Interviewer: The target is the 16S rRNA (guanine(966)-N(2))-methyltransferase RsmD from a Spirochaetota bacterium.

Target sequence: MRKGLKLTGGSFAGKNIKVPAKGVRPATNLVREAIFSTLFSFFENGVSRLNVLDLFAGTGSLGFEALSRGASGVTFVDSGKESVRSIRINLEDLGFKGEVIWNNVIRFLKINRALSYDLIFMDPPYRYKRCPEVVDLLKQALGAQFASVLVYERSYEKELPGFGDDNEILKRKKYGQSELLYYRI

Starting minibinder sequence: DDDDDDFFLVYTVDNDSDSGSSSLRRRFRLYKYDGDQLYELSSDDDHELVSRVFDEALDYFDSQ

Co-folded model of the target and the binder:
């Protein structure tokens, strides 16, 4: 049986996106709904018309939720071949505007300067150890005049490395074994 | 100079030629980054086979 991931909100709520058979773990429906509900605290119209970056995109579920809810466009970045192929297929099948980049996230951020995104998702694999470096590179890659909201999902664990004293934490919320952190960067 | 993973691919879907048009525009780009300069090595626009070209490039460079 083919298994799809159902979008939970927006114009395409109830539509399935195709997901790779293995090696990719999407955010749960609960986590996705919590993120998009919370974003109204930071953006007057939610993600409507926002320019979105989906780092470690995986299935692209966060980026596709944003597109379904009216985001202006999403750039997906992932180093996995099957993730990238799946995102390409779903962009075409659902008729969304966006782009998918097959690249390492660290390299993507080092190459790019003056990036302009309102909202950034960061959902690295569980054993990924370079999150502080990714955040530092992201700050360097964003334009100096741009204030973005970063949504970081991680496994809940006491004493996980922070992102330094200059990060502005807007909200922190625990959902089971996961934690969602929202930063102004 | 680290290895073949200095190459990366971009697939883009947009509709900026006709607002409200149902036609999609698909684009493919292949880049190489040498640590200093970014080189566009290949591109395809609005070709009916762009998706296939992208998937073939993805398979090729992933296997390297």
């Amino acid at each position: 049986m083919r298994k799809g991931l159902k979008l939970t909100g927006g114009s395409f709520a109830g539509k399935n996106i195709k997901v790779p058979a293995k090696g990719v773990r999407p955010a749960t429906n609960l986590v996705r709904e919590a993120i998009f509900s919370t974003l109204f605290s930071f953006f007057e119209n939610g993600v409507s018309r926002l320019n979105v970056l989906d780092l470690f995109a995986g299935t692209g579920s966060l980026g596709f939720e944003a597109l379904s809810r009216g985001a202006s466009g999403v750039t997906f970045v992932d180093s996995g071949k099957e993730s990238v192929r799946s995102i390409r297929i779903n962009l075409e099948d659902l008729g969304f505007k966006g782009e998918v980049i097959w690249n390492n996230v660290i390299r993507f951020l080092k190459i790019n300067r003056a990036l302009s995104y309102d909202l950034i998702f960061m959902d690295p694999p569980y054993r990924y150890k370079r999150c502080p470096e990714v955040v530092d590179l992201l700050k360097q890659a964003l334009g100096a005049q741009f204030a973005s909201v970063l949504v970081y999902e991680r496994s809940y664990e006491k004493e996980l490395p922070g992102f330094g004293d200059d990060n502005e934490i807007l909200k922190r919320k625990k959902y089971g074994q996961s934690e969602l952190l929202y930063y102004r960067i | 100079d680290d290895d073949d993973d200095d190459f990366f691919l971009v697939y883009t879907v947009d509709n900026d030629s006709d607002s409200g048009s149902s036609s999609l525009r698909r684009r493919f780009r292949l880049y190489k980054y040498d640590g200093d300069q970014l080189y566009e090595l290949s591109s395809d626009d609005d070709h009916e086979l762009v998706s296939r070209v992208f998937d073939e490039a993805l398979d090729y460079f992933d296997s390297q």

Designer: Every structure, and every gain, loss or lack of change in binding, is computed rather than measured.

Interviewer: Characterise the binding outcome of the first trial, L9F with R26K in the binder.

Designer: Greatly impaired binding is predicted, so the starting design remains the baseline. Like leucine, F9 packs against the target's W102 and hydrogen-bonds to it backbone to backbone. K26 likewise keeps the salt bridge to the target's E92. The contacts don't explain the drop.

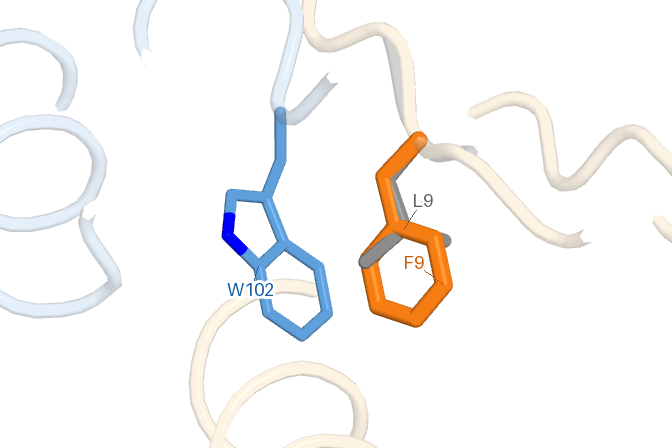
L9F beside the target's W102, with the old side chain gray, the new one orange and target residues blue. Throughout, dashed lines are the polar contacts of just the one model drawn; the description keeps to bonds found in a majority of the models.

Interviewer: Does D55E with L58Q push affinity up or down?

Designer: Far down, in the prediction, with no reliable bound pose. In the binder's helix, D55 forms salt bridges with the target's R85 and R88, while L58 nestles among its K81, V84, R85 and W102. Glutamate lengthens the acid and glutamine puts a polar group in a greasy spot; either could be responsible.

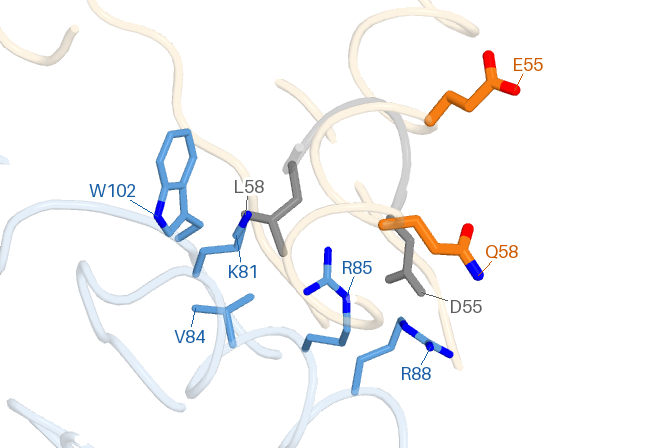
L58Q and D55E overlaid on the baseline pose, with the target's K81, V84, R85, R88 and W102.

Interviewer: Would V13D with D14E make the binder better?

Designer: Probably not; it looks far worse, and its placement is uncertain. V13, in the binder's first strand, makes a backbone hydrogen bond to the target's G98, while D14 only grazes the target's K97. Aspartate favors strands much less than valine does, so it may loosen that pairing, though D14E could contribute.

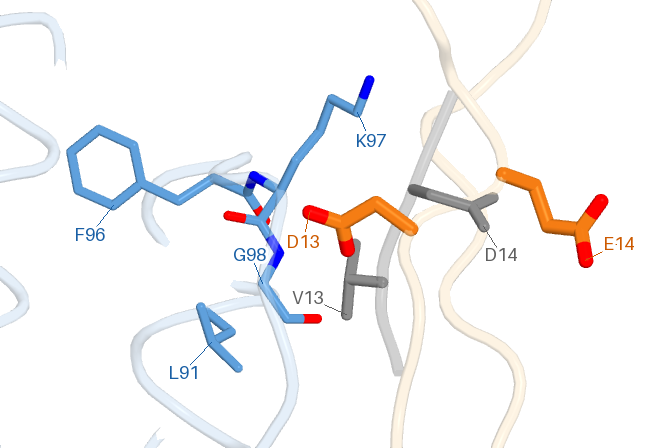
V13D and D14E overlaid on the baseline pose, near the target's F96, K97 and G98.

Interviewer: How would you characterise D55A?

Designer: Predicted binding is severely impaired, and no convincing complex emerges. Alanine cannot make aspartate's salt bridges to the target's R85 and R88. Since this mutation comes alone, it suggests that an acid facing those arginines is important.

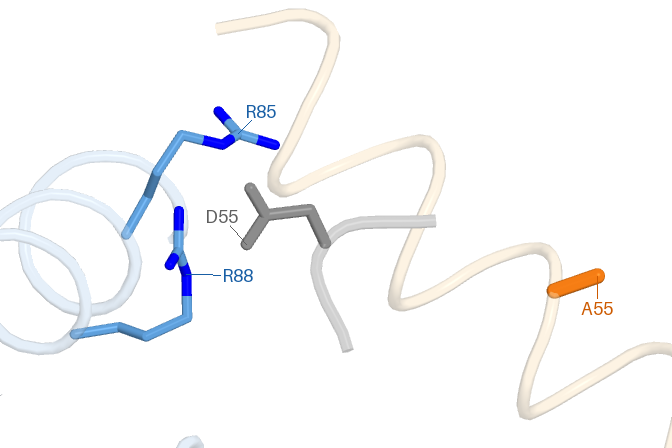
D55A overlaid on the baseline pose, facing the target's R85 and R88.

Interviewer: Which way does Y11F with D62A move affinity?

Designer: Up, by the computed result, and this becomes the baseline. In the first strand, F11 still packs on the target's R88 and E92 and keeps the backbone bond to its V100, but loses tyrosine's hydrogen bond to E92 and packing on V100. Near the helix end, A62 still touches the target's K81 and W102, without the salt bridge to K81. Perhaps those polar bonds don't repay the cost of shedding water, but neither mutation can be credited alone.

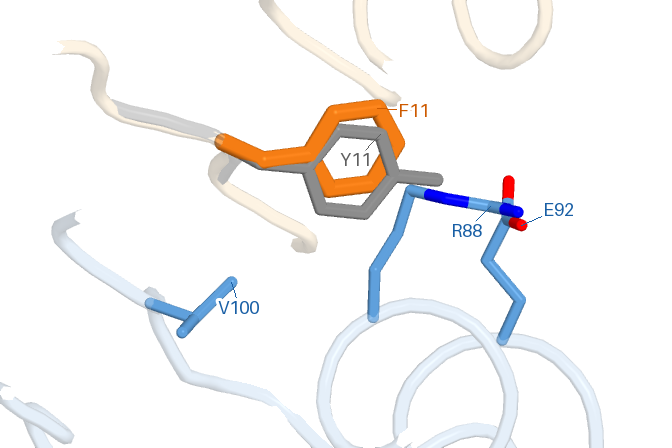
Y11F with the target's R88, E92 and V100.

Interviewer: Would L58K be an improvement?

Designer: Probably not; the prediction is much worse and offers no dependable pose. Leucine lies against the target's V84 and W102, flanked by its K81 and R85. Lysine would bring a positive charge into nonpolar packing beside other positive charges, a likely reason for the loss.

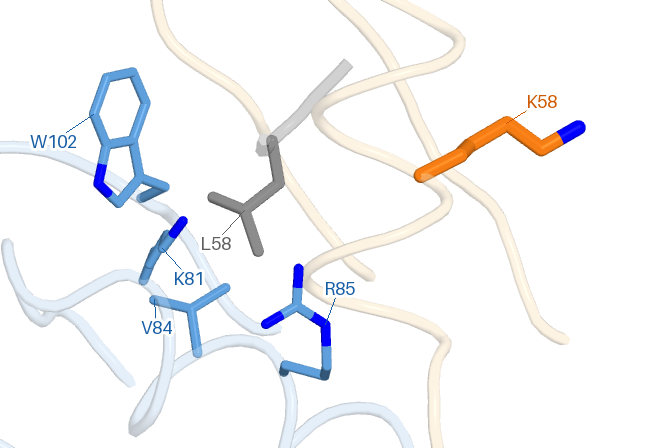
L58K overlaid on the baseline pose, among the target's K81, V84, R85 and W102.

Interviewer: Characterise the outcome of N15E.

Designer: Essentially unchanged binding is predicted, so the baseline keeps N15. This loop residue trades a hydrogen bond to the backbone of the target's G95 for packing against its K97, and the binder's D55 adds packing on the target's R85. The gains and the loss may simply balance.

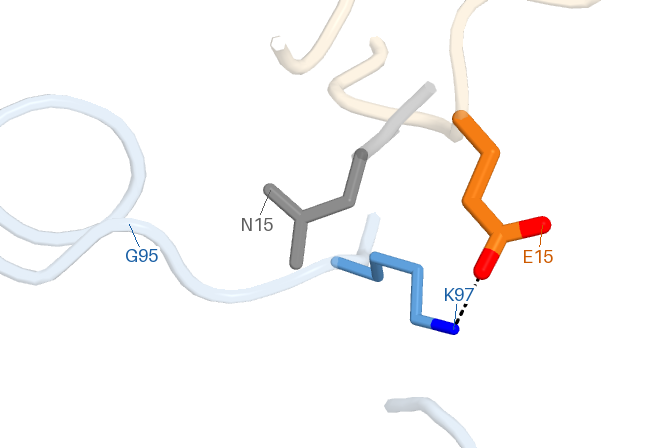
N15E near the target's G95 and K97.

Interviewer: I'd welcome your opinion on whether Y33S pushes affinity up or down.

Designer: Up, as modelled, and it joins the baseline. In this binder loop, tyrosine rests on the target's I111, whereas serine touches its R107. Elsewhere, the binder's L38 loses contact with I111, and its R29 gains a salt bridge to the target's E99. The smaller side chain may let this region settle differently, allowing that charge pair to form.

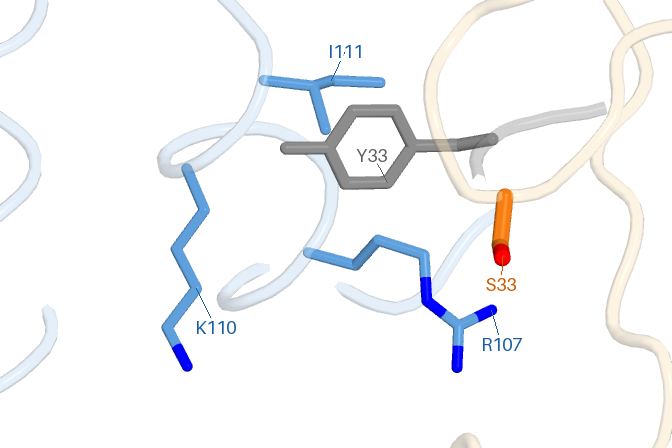
Y33S with the target's R107, K110 and I111.

Interviewer: Would L24S with D59Y help?

Designer: Probably not; it looks far worse, with no trustworthy docking. L24, in a binder loop, packs on the target's G95, and D59, in the helix, makes salt bridges to the target's K81 and R85. Serine offers less nonpolar surface and tyrosine removes the charge, so either might account for it.

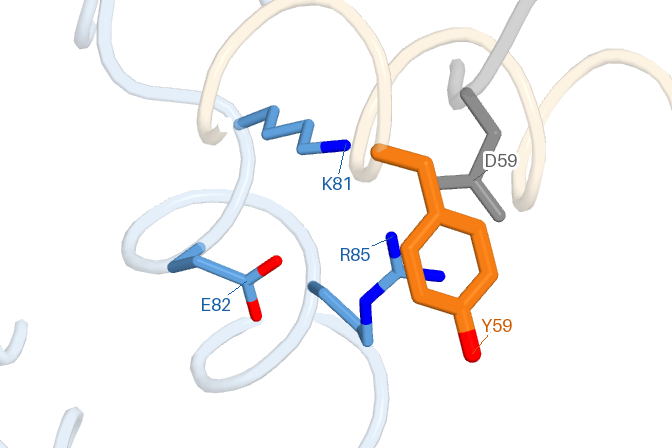
D59Y overlaid on the baseline pose, near the target's K81, E82 and R85.

Interviewer: What is the binding outcome of D6E with S33Q?

Designer: Impaired binding is predicted, and the baseline stays. The binder's loop residue D6 has a salt bridge to the target's R107, which E6 hardly reaches. Q33 shifts from R107 to the target's I111, the binder's L38 regains I111, and the bridge from its R29 to the target's E99 disappears. That resembles the arrangement with tyrosine, supporting a small residue at 33, although D6E may share the blame.

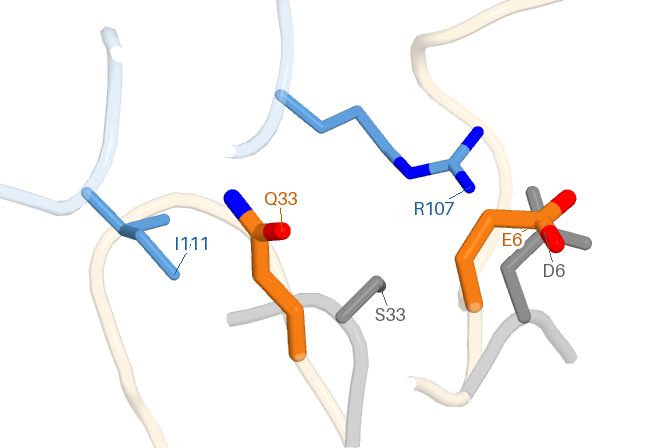
S33Q and D6E with the target's R107 and I111.

Interviewer: Does F8Y send affinity up or down?

Designer: Neither direction, it seems from the prediction, so F8 stays. Both rings pack from the first strand onto the target's N103 and I111. The added hydroxyl finds no new partner and appears to be merely tolerated.

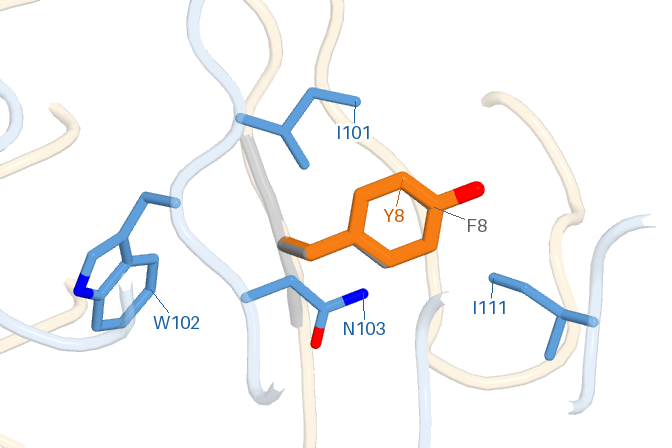
F8Y beside the target's I101, W102, N103 and I111.

Interviewer: Would F7Y with F54L make a better binder?

Designer: Probably not; it comes out far worse, without a well-defined pose. F7, in the first strand, only brushes the target's W102 and R107, but F54, in the helix, packs against its V84 and R88. I suspect the loss of a flat ring beside that arginine, though the mutations aren't separated.

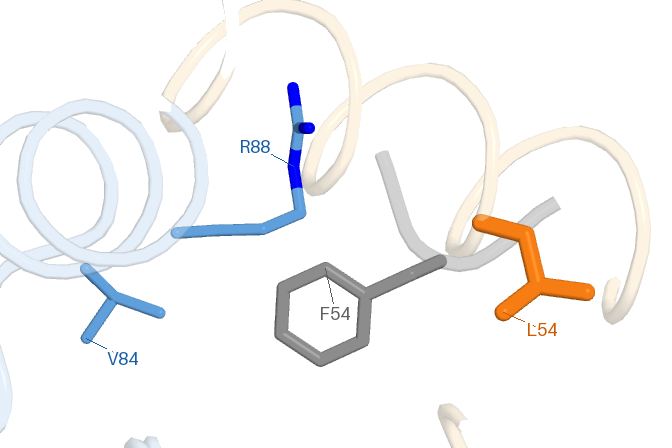
F54L overlaid on the baseline pose, with the target's V84 and R88.

Interviewer: Characterise the outcome of L58W.

Designer: Sharply impaired binding is predicted, with the binder's position left uncertain. Tryptophan is hydrophobic but probably too bulky for leucine's space against the target's V84 and W102. Taken with lysine, this suggests that both size and nonpolar character matter there.

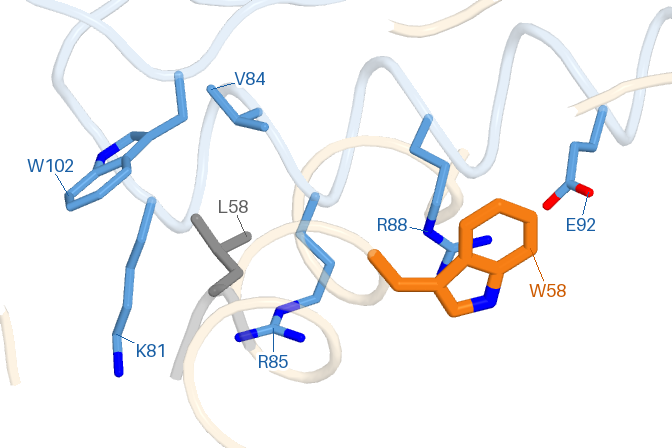
L58W overlaid on the baseline pose, with target residues including V84, R85 and W102.

Interviewer: In which direction does G35L with F54H push affinity?

Designer: Steeply down, computationally, and no pose is convincing. G35 barely meets the target's I111, but a binder loop may depend on glycine's flexibility. Histidine at 54 offers the target's V84 and R88 a smaller, more polar ring. Both replacements of F54 fare badly, though each has a companion mutation.

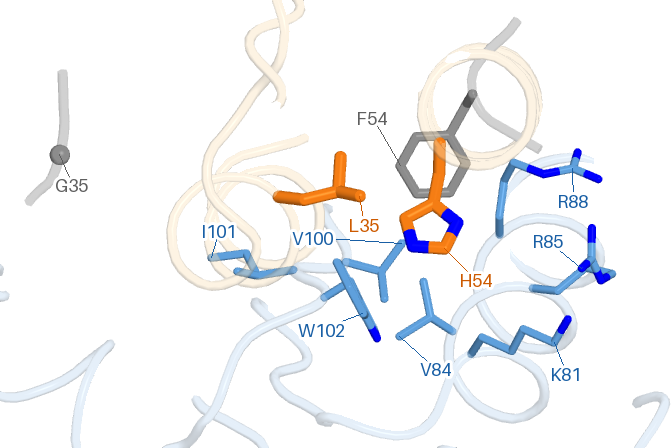
F54H and G35L overlaid on the baseline pose, with target residues including V84, R88 and W102.

Interviewer: Would V10L with A62K improve the binder?

Designer: Probably not; it looks much worse and has no reliable placement. V10 packs on the target's E99 and I101, and leucine is both larger and less suited to a strand. Lysine in place of A62 would put a positive charge near the target's K81. Either could disturb the fit.

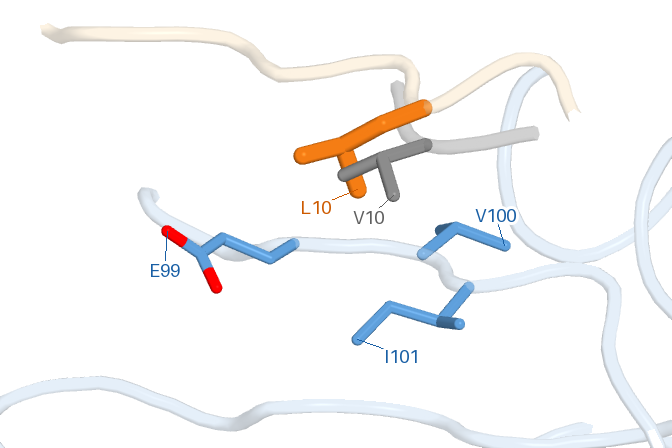
V10L beside the target's E99, V100 and I101.

Interviewer: How does D55E with L58E fare?

Designer: Greatly impaired binding is predicted, with no credible pose. Extra negative charge might seem to suit the target's K81, R85 and R88, but E58 would sacrifice leucine's nonpolar packing on its V84 and W102. The longer acid at 55 may also misalign the salt bridges; it is never tried alone.

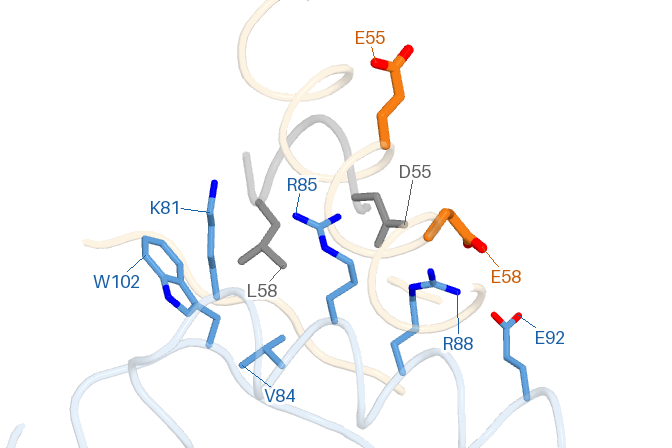
L58E and D55E overlaid on the baseline pose, with target residues including K81, R85, R88 and W102.

Interviewer: And does F11D with R26K push affinity up or down?

Designer: Far down, as predicted, with the pose in doubt. Aspartate removes the ring that packs on the target's R88 and E92, and could repel E92. R26, in the binder's second strand, normally pairs with that same glutamate. R26K features in both this drop and the first trial's, which makes it suspect without isolating it.

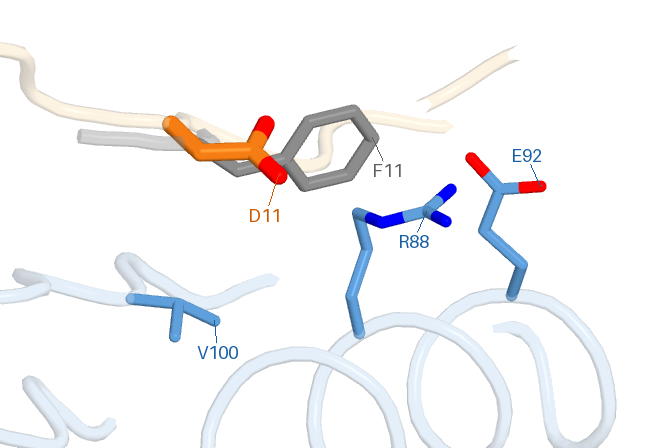
F11D with the target's R88, E92 and V100.

Interviewer: Which design is best overall?

Designer: The baseline carrying Y11F, Y33S and D62A. It is predicted to bind far better than the start, with a confidently modelled interface.

Final sequence: DDDDDDFFLVFTVDNDSDSGSSSLRRRFRLYKSDGDQLYELSSDDDHELVSRVFDEALDYFASQ

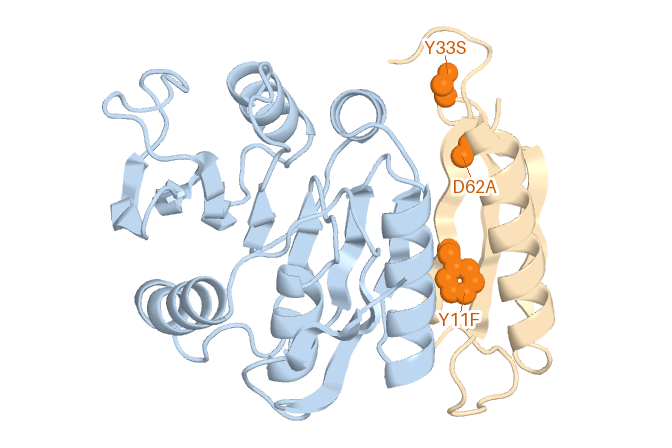
The final complex, with the target pale blue, the binder pale orange and the side chains that differ from the start as orange spheres.

Interviewer: What does this target want from a binder?

Designer: The predictions favor a strand whose backbone pairs with the target's G98, V100 and W102, through binder positions 13, 11 and 9. The best design has valine at 10 and 13, leucine at 9 and phenylalanine at 11, while either phenylalanine or tyrosine serves at 8.

Alongside, they favor a helix with leucine at 58 against the target's V84 and W102, and an acid at 55 facing its R85 and R88. With less certainty, they support keeping the binder's F54, its D59 and D6 opposite target positive charges, and its R26 and R29 opposite the target's E92 and E99. Small serine is preferred at 33, and alanine is accommodated at 62.

They argue against charge or extra bulk at 58, removing the acid at 55, and probably putting aspartate at 11 or 13. Nor should every polar contact be assumed to help, since predicted binding improves when those of the binder's Y11 and D62 are removed together.